The target is the C-terminal nickel-binding domain of a bacterial protein in the NikR family of transcription factors. The site is a mostly helical face, bordered by loops and strands, where hydrophobic patches sit among charged side chains.

Target sequence: MEERAVGVIAIIIRDRSETANLVNETLAPFADMIIGRMGLPYHERNLNLITLMVDATTDRIGALTGKIGMIEGVTVKSTLAKL

The starting binder is an antibody Fv: VH: EVQLVESGGGLVQPGGSLRLSCAASGFTLSEHIMNWVRQAPGKGLEWVGEIIPSDDKDTTHYAESVKGRFTISRDDSKNSLYLQMNSLKTEDTAVYYCARARIGYSDYYYYFLGLDPWGQGTTVTVSS VL: DIVMTQTPLSLSVTPGQPASISCKSSQSFLNENASRYLNWVLQKPGQSPQRLIYEASKRFSGVPDRFSGSGSGTDFTLKISRVEAEDVGVYYCMQFGLFLTFGQGTKLEIK

Predicted starting complex, target first:
């Protein structure tokens, strides 16, 4: 039985719209586990900020953060509560 | 114990089609990202594609060399993964493996625990 | 797309001597996650691949301590301190990310 978690994923995108587009495309397969989302284009610092609230197995959450975290210009962090 | 068993390999002519199966036991296939990996005779391992399961619609991604010709699917009732291969070419000749992606977590980050298990592989030969 | 380049592609080693294999990513940027998603696997003759190293440097359970991994960013190394006959096979680096990427493989043989 795979362990499930609920938590928050913070995504910071340091570059341009094409990076943000790739991030969104990478998130799309995982939409069913995203129970909340907030995005903010923060032009003053050339950043795009995304916060996700997720509920899924740790394998699926880790796959999402792994795929996102390998994109140039992207920082991803998570805080999870295991159920 | 976790296990994957591939089947459906064989000899096929160029332009033909073949469907590979991968039966999973010891775990629920729909809870994991599954991969197909192939190895041509005397060559290295090549990623073929992945399936990311969803309650709604699964997402699949493919290597450029097979995109448009291969389709990955799953059947939860049989706990099985499939690879439909169409418009086969001689360069598709290989041993085909299915494998489960594993991810670990520490307090600060996630990390890749590799592919585990791998199946034993099934051989596809595409020749005239 | 990211390419993982292994060197050498073939290695012939006298038993008891060390071996070293390089894996380099075509990525041109610093990525602190690169080592977290970098694995080494061994495919022994006639077998499916088996896991050796995760997080670039950590051994999977049951892997002898003569195997060690190192590296970060774009450059990674697998070392075998004393090669034994059972180490024969093909070694691959692989990295999880947007897609799964393998190096070309390094065939290790005994002289």
């Amino acid at each position: 039985m795979e362990e499930r978690a609920v938590g928050v994923i913070a995504i910071i995108i340091r570059d341009r719209s094409e990076t943000a587009n790739l991030v969104n495309e990478t998130l799309a397969p995982f939409a069913d586990m995203i129970i909340g989302r907030m995005g903010l284009p923060y032009h003053e610092r050339n950043l795009n900020l995304i916060t996700l609230m997720v509920d899924a197995t740790t394998d699926r959450i880790g796959a999402l953060t792994g795929k996102i975290g390998m994109i140039e210009g992207v920082t991803v962090k998570s805080t999870l509560a295991k159920l | 114990e976790v296990q994957l068993v591939e089947s459906g390999g064989g000899l096929v002519q160029p332009g033909g089609s073949l469907r590979l199966s991968c039966a999973a036991s010891g775990f629920t296939l729909s809870e994991h990202i599954m991969n197909w990996v192939r190895q041509a005779p005397g060559k290295g391992l090549e990623w073929v594609g992945e399936i990311i399961p969803s309650d709604d619609k699964d997402t699949t991604h493919y290597a450029e060399s097979v995109k448009g010709r291969f389709t990955i699917s799953r059947d939860d009732s049989k706990n099985s993964l499939y690879l439909q291969m169409n418009s086969l070419k001689t360069e598709d000749t290989a041993v085909y493996y299915c494998a489960r992606a594993r991810i670990g977590y520490s307090d600060y980050y996630y990390y890749f625990l590799g592919l585990d298990p791998w199946g034993q592989g099934t051989t596809v030969t595409v020749s005239s | 797309d990211i390419v993982m380049t292994q060197t050498p592609l073939s290695l012939s080693v006298t038993p008891g001597q060390p071996a070293s294999i390089s894996c380099k990513s075509s990525q041109s940027f610093l990525n602190e996650n690169a080592s977290r998603y970098l694995n080494w696997v061994l495919q022994k003759p006639g077998q499916s691949p088996q896991r050796l190293i995760y997080e670039a440097s950590k051994r999977f359970s049951g892997v002898p301590d003569r195997f060690s991994g190192s590296g970060s960013g774009t450059d990674f190394t697998l070392k075998i301190s004393r090669v034994e006959a059972e180490d024969v096979g093909v070694y691959y680096c692989m990295q999880f990310g947007l897609f799964l990427t393998f190096g070309q493989g390094t065939k290790l043989e005994i002289k």

Every structure here is a computed model, and every binding outcome is a prediction rather than a measurement. Binder residues are marked VH or VL and numbered sequentially along each chain; unmarked residues belong to the target.

## Design 1: Two VL loops

Carrying VL A34V/Y37W/F96H, the binder forms a far weaker predicted interaction than the starting design, which remains the running best. Originally, VL Y37 rests on G66, VL F96 lies against A63 and K67, and VL A34 grazes M70. The variant cannot be placed reliably, so contacts cannot tell us which edit hurts.

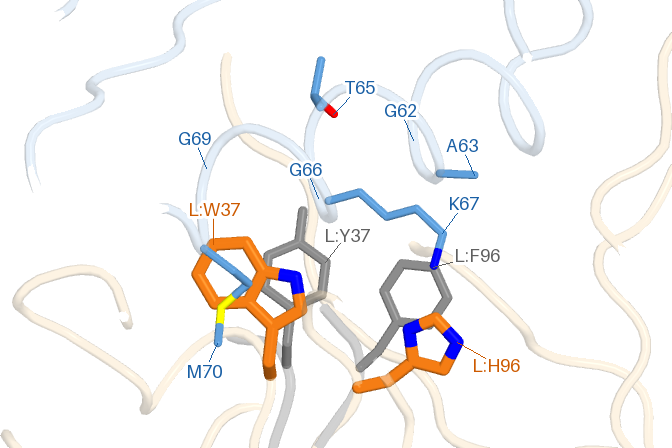
VL Y37W/F96H near target A63, G66 and K67, with old side chains gray, new ones orange and target residues blue. Each close-up shows one of several predicted models, with close polar atoms joined by dashes; some don't hold up in repeat predictions, and the text doesn't count them.

## Design 2: A ring in CDR-H3

With VH Y110F, the modeled complex appears far more stable than the running best. Both rings sit against I61, G62, T65 and L80, but phenylalanine lacks the hydroxyl. The likely benefit is that this largely nonpolar patch no longer has to accommodate a polar group. Elsewhere, VH E31 gains a salt bridge to R4 and VH Y105 a hydrogen bond to the L80 backbone. The edit carries forward.

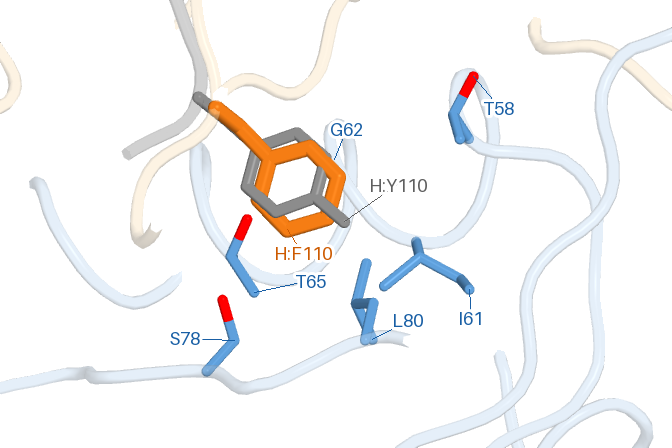
VH Y110F beside target I61, G62, T65 and L80.

## Design 3: CDR-H3 and CDR-L1

The mutant VH R102N/Y105D plus VL F29W is predicted to be strongly affinity-reducing. VH N102 gives up arginine's salt bridge to D59, and VH D105 trades tyrosine's hold on L80 for a salt bridge to K82. VL W29 keeps I71 and E72 but loses M70. Any of these losses could contribute, and the edits are dropped.

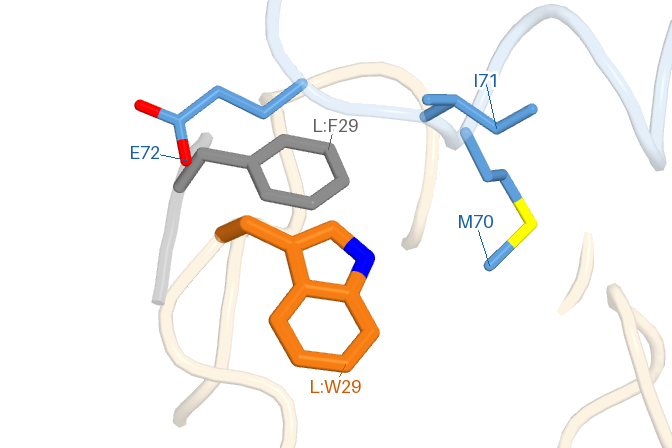
VL F29W near target M70, I71 and E72, with the old binder overlaid on the new pose.

## Design 4: Around the target's glycines

VH T59R/I103L with VL Y37D greatly weakens predicted binding. In the running best, VH T59 touches P29, VH I103 covers D59, G62 and A63, and VL Y37 hydrogen-bonds to the backbones of G62 and G66. New charges may suit these uncharged spots poorly, but the variant has no dependable structure in which to check that.

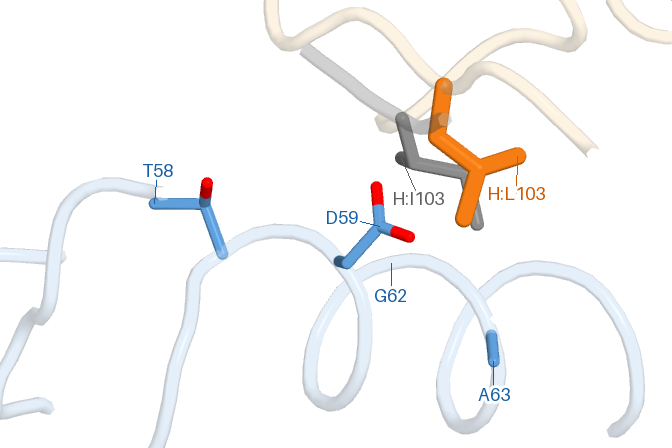
VH I103L beside target D59, G62 and A63.

## Design 5: Two arginines and a valine

Here's the deal with VH T28V/E31R/F110R: it is expected to bind far worse. Beforehand, the VH T28 backbone bonds to E2, VH E31 pairs with R4, and VH F110 covers the I61 and L80 patch. The arginines could bring repulsion from R4 and a buried charge, although the new binding arrangement is uncertain.

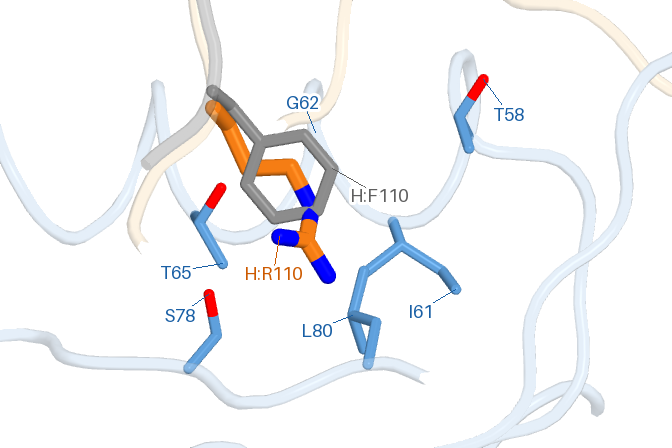
VH F110R overlaid on the earlier pose, near target I61, T65 and L80.

## Design 6: A ring in CDR-H1

According to the structural model, VH H32Y leaves binding about the same, and it is not kept. Tyrosine still lies against E2 and D59, but hydrogen-bonds only to E2, whereas histidine bonds to both. The links from VH T28 to E2 and from VH E31 to R4 and T57 also disappear, which suggests they are dispensable.

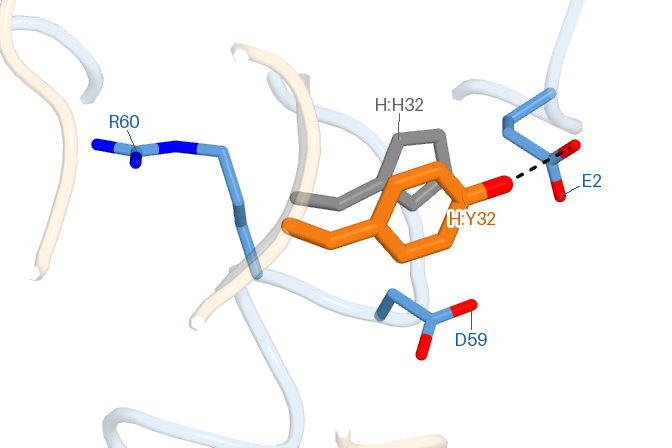
VH H32Y beside target E2, D59 and R60.

## Design 7: Charges in CDR-H1 and CDR-H2

Carrying VH E31A/S54V/D55K, the binder makes a far weaker predicted interaction than the running best, still design 2. Alanine cannot reproduce the salt bridge from VH E31 to R4, while VH S54 only brushes P29 and D32. VH D55 bonds to D32 through its backbone despite their like charges, so lysine might look attractive there. With no trustworthy pose, the result stays unexplained.

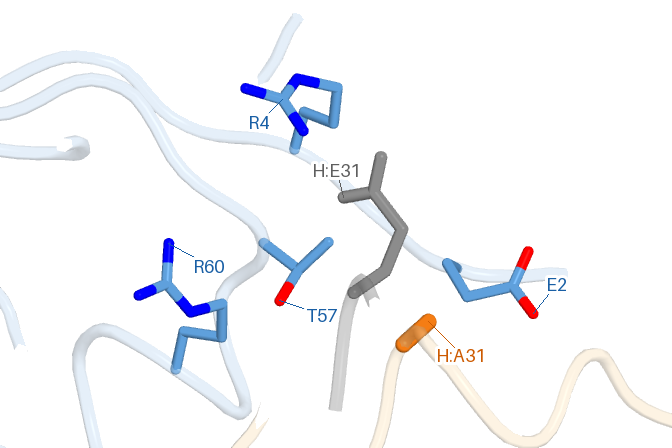
VH E31A near target E2, R4 and T57.

## Design 8: The first loop of each chain

With VH H32N and VL F29H/A34Y, the modeled complex appears less stable than the running best. VH N32 hardly reaches E2 and D59, and VL H29 keeps E72 but lets go of M70 and I71. VL Y34 makes fuller contact with M70 than alanine does, and nearby hydrogen bonds form, apparently without making up for the losses.

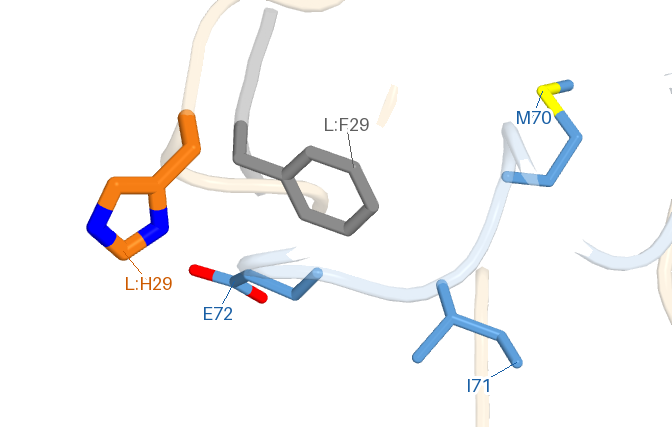
VL F29H beside target M70, I71 and E72.

## Design 9: An amide in CDR-H3

The mutant VH Y105N is classed as affinity-reducing in the prediction. Tyrosine leans on L80 and hydrogen-bonds to its backbone, whereas asparagine bonds to T58 and K82. A ring lying along the target strand seems worth more than these polar contacts, which must compete with water.

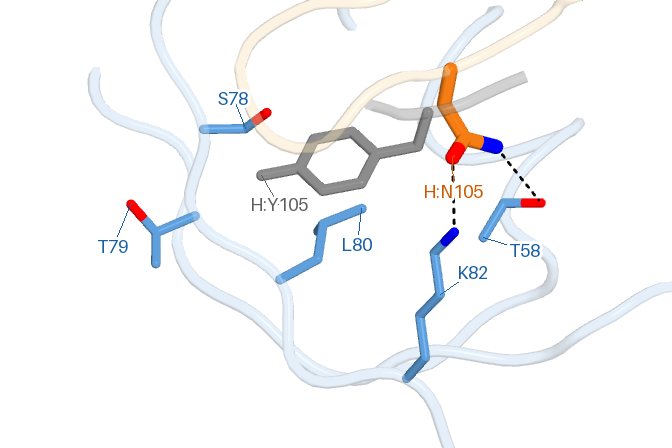
VH Y105N near target T58, L80 and K82.

## Design 10: Three VH positions

VH S30K/E50Q/T59I sharply weakens computed binding. VH Q50 reduces the salt bridge with K67 to a hydrogen bond, and VH K30 loses serine's faint touch on R60. VH I59 keeps P29 and adds F30. The missing charge pair is a plausible cause, but no variant tests it alone.

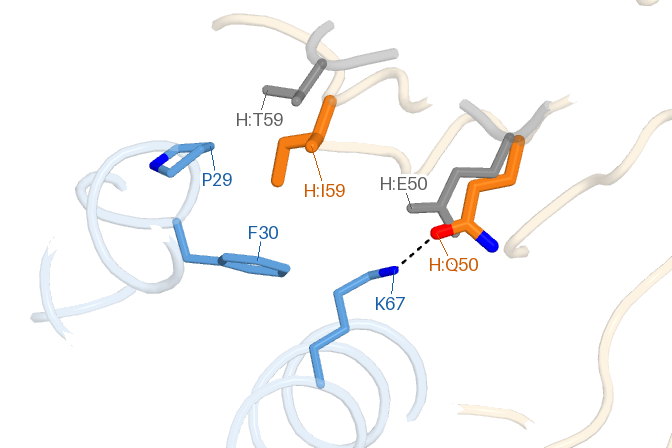
VH E50Q/T59I near target P29, F30 and K67, with the old binder overlaid on the new pose.

## Design 11: A glycine in CDR-H1

As for the VH F27G variant, it is predicted to bind far worse. Phenylalanine only skims E2 and glycine makes no lasting contact, so direct interactions explain little. The ring probably supports the loop from within, while glycine adds flexibility. Consistent with that, VH T28, VH E31 and VH H32 all lose contacts.

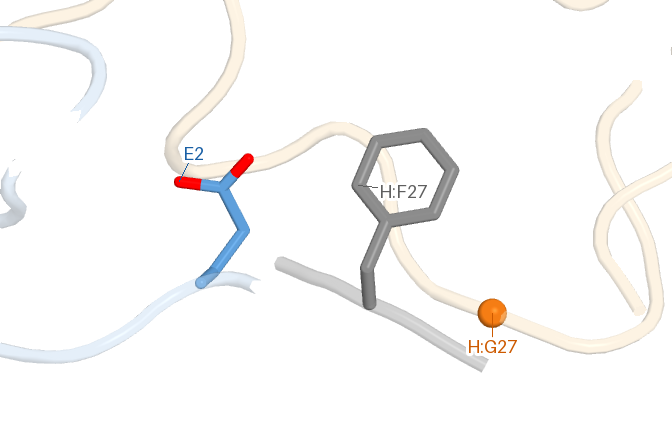
VH F27G beside target E2.

## Design 12: All three VH loops and CDR-L3

According to the model, VH E31K/S54G/F110Y with VL L98V decreases binding greatly. The set reverses the charge facing R4, trims a side chain near P29 and D32, and shortens the leucine against K67 and I71. It also restores the hydroxyl removed in design 2. That makes VH F110Y a reasonable suspect, though no reliable complex emerges to show what changes.

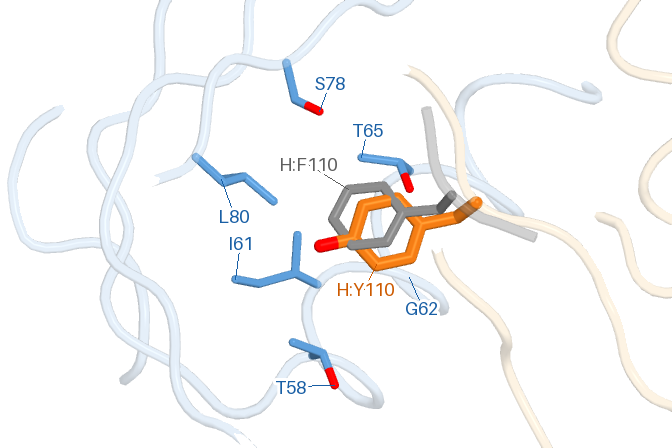
VH F110Y beside target I61, G62, T65 and L80.

## Design 13: CDR-H1 and two VL loops

Carrying VH E31N/I33F and VL N31T/L98S, the binder forms a far weaker predicted interaction than the running best. There, VH E31 pairs with R4, VH I33 fits against F30 and A63, VL N31 grazes G69 and M70, and VL L98 meets K67 and I71. Phenylalanine may crowd its spot and serine may sacrifice hydrophobic contact, but the variant's placement is too uncertain to tell.

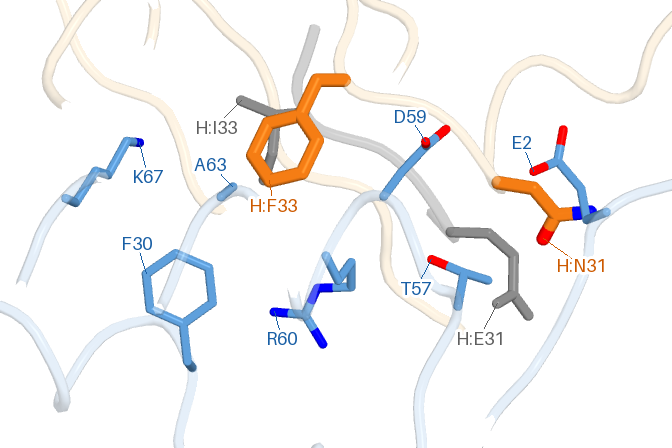
VH E31N/I33F near target E2, F30, T57 and A63.

## Design 14: Two tyrosines and two conservative swaps

With VH H32Y/I33L/D55E and VL N33Y, the modeled complex appears more stable, and all four edits join the running best. VL Y33 gives up asparagine's bonds to the T65 and G66 backbones, keeps G69 and M70, and reaches V76, touching it and bonding to its backbone. VH L33 retains A63 but loses F30, VH E55 meets D32 much as aspartate does, and VH Y32 behaves as in design 6.

Since VH H32Y alone is about neutral, the gain probably involves the other edits. The longer reach of VL Y33 is one candidate, though it is not isolated.

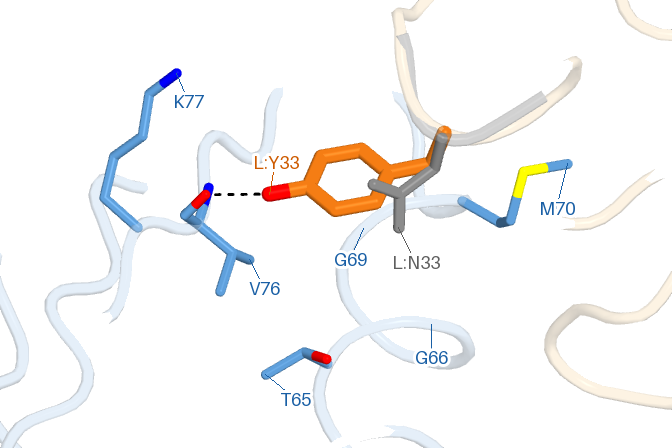
VL N33Y near target G69, M70 and V76.

## Design 15: A ring added, two removed

The mutant VH I103F plus VL F29E/Y37T is predicted to be affinity-enhancing relative to design 14, and its edits are kept. VH F103 preserves the backbone bond to D59 and sets a ring over G62 and A63, whose small size likely leaves room for it. VL E29 exchanges contact with M70 and I71 for a salt bridge to R14, despite sitting near acidic E72. VL T37 leaves G62 and G66 for M70.

CDR-H3 also engages the S78 backbone through VH Y105 and VH Y108, while VL E32 loses a salt bridge to K77. The gain belongs to the edits as a set.

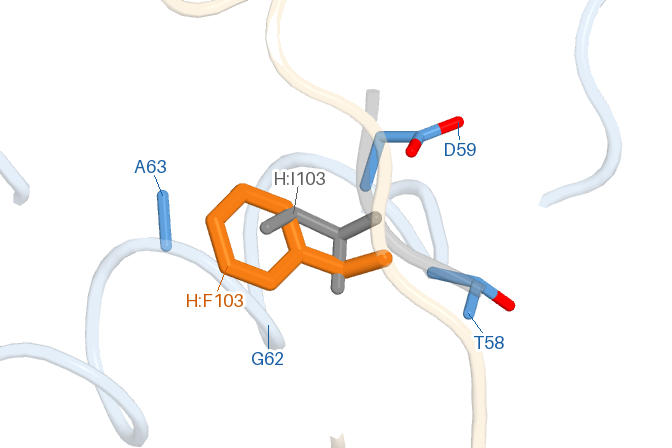
VH I103F beside target D59, G62 and A63.

## What this target wants

Design 15 is the overall best, with a confidently modeled interface and far better predicted binding than the start. It carries VH H32Y/I33L/D55E/I103F/Y110F and VL F29E/N33Y/Y37T.

Final sequence: VH: EVQLVESGGGLVQPGGSLRLSCAASGFTLSEYLMNWVRQAPGKGLEWVGEIIPSEDKDTTHYAESVKGRFTISRDDSKNSLYLQMNSLKTEDTAVYYCARARFGYSDYYFYFLGLDPWGQGTTVTVSS VL: DIVMTQTPLSLSVTPGQPASISCKSSQSELNEYASRTLNWVLQKPGQSPQRLIYEASKRFSGVPDRFSGSGSGTDFTLKISRVEAEDVGVYYCMQFGLFLTFGQGTKLEIK

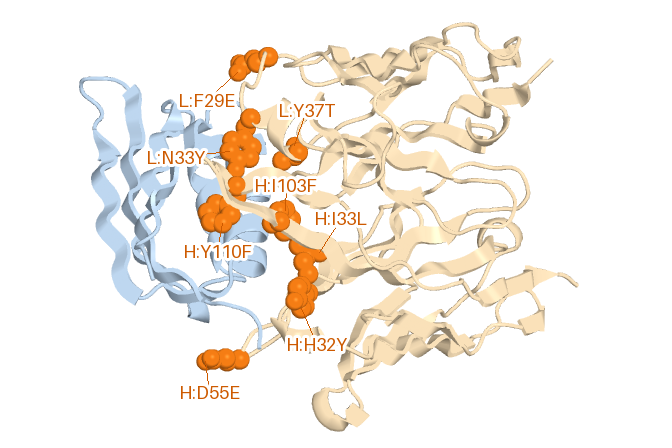
The final complex, with the target pale blue, the binder pale orange and side chains that differ from the start as orange spheres.

The predictions favor hydrophobic cover for the target helix from I61 to M70. The clearest case is VH 110, where phenylalanine far outperforms tyrosine beside I61 and L80. VH F103, VH L33 and VL F96 gather around A63, with VH I52 on P29 and F30 and VL L98 on L22, T26 and I71. Along the neighboring strand, tyrosine is preferred to asparagine at VH 105, and VL Y33 reaches V76.

Around that core, the best model pairs VH E50 with K67, VH R102 with D59 and VL E29 with R14, though none of these is tested alone. VH 32 accepts histidine or tyrosine against E2 and D59, and the salt bridge to R4 appears optional.

The predictions argue against a hydroxyl on the VH 110 ring, a short polar residue at VH 105, and glycine at VH 27, even though that position scarcely meets the target. More tentatively, since these changes come only in groups, they disfavor neutralizing VH E50 or VH R102 and placing charges against the helix's nonpolar face.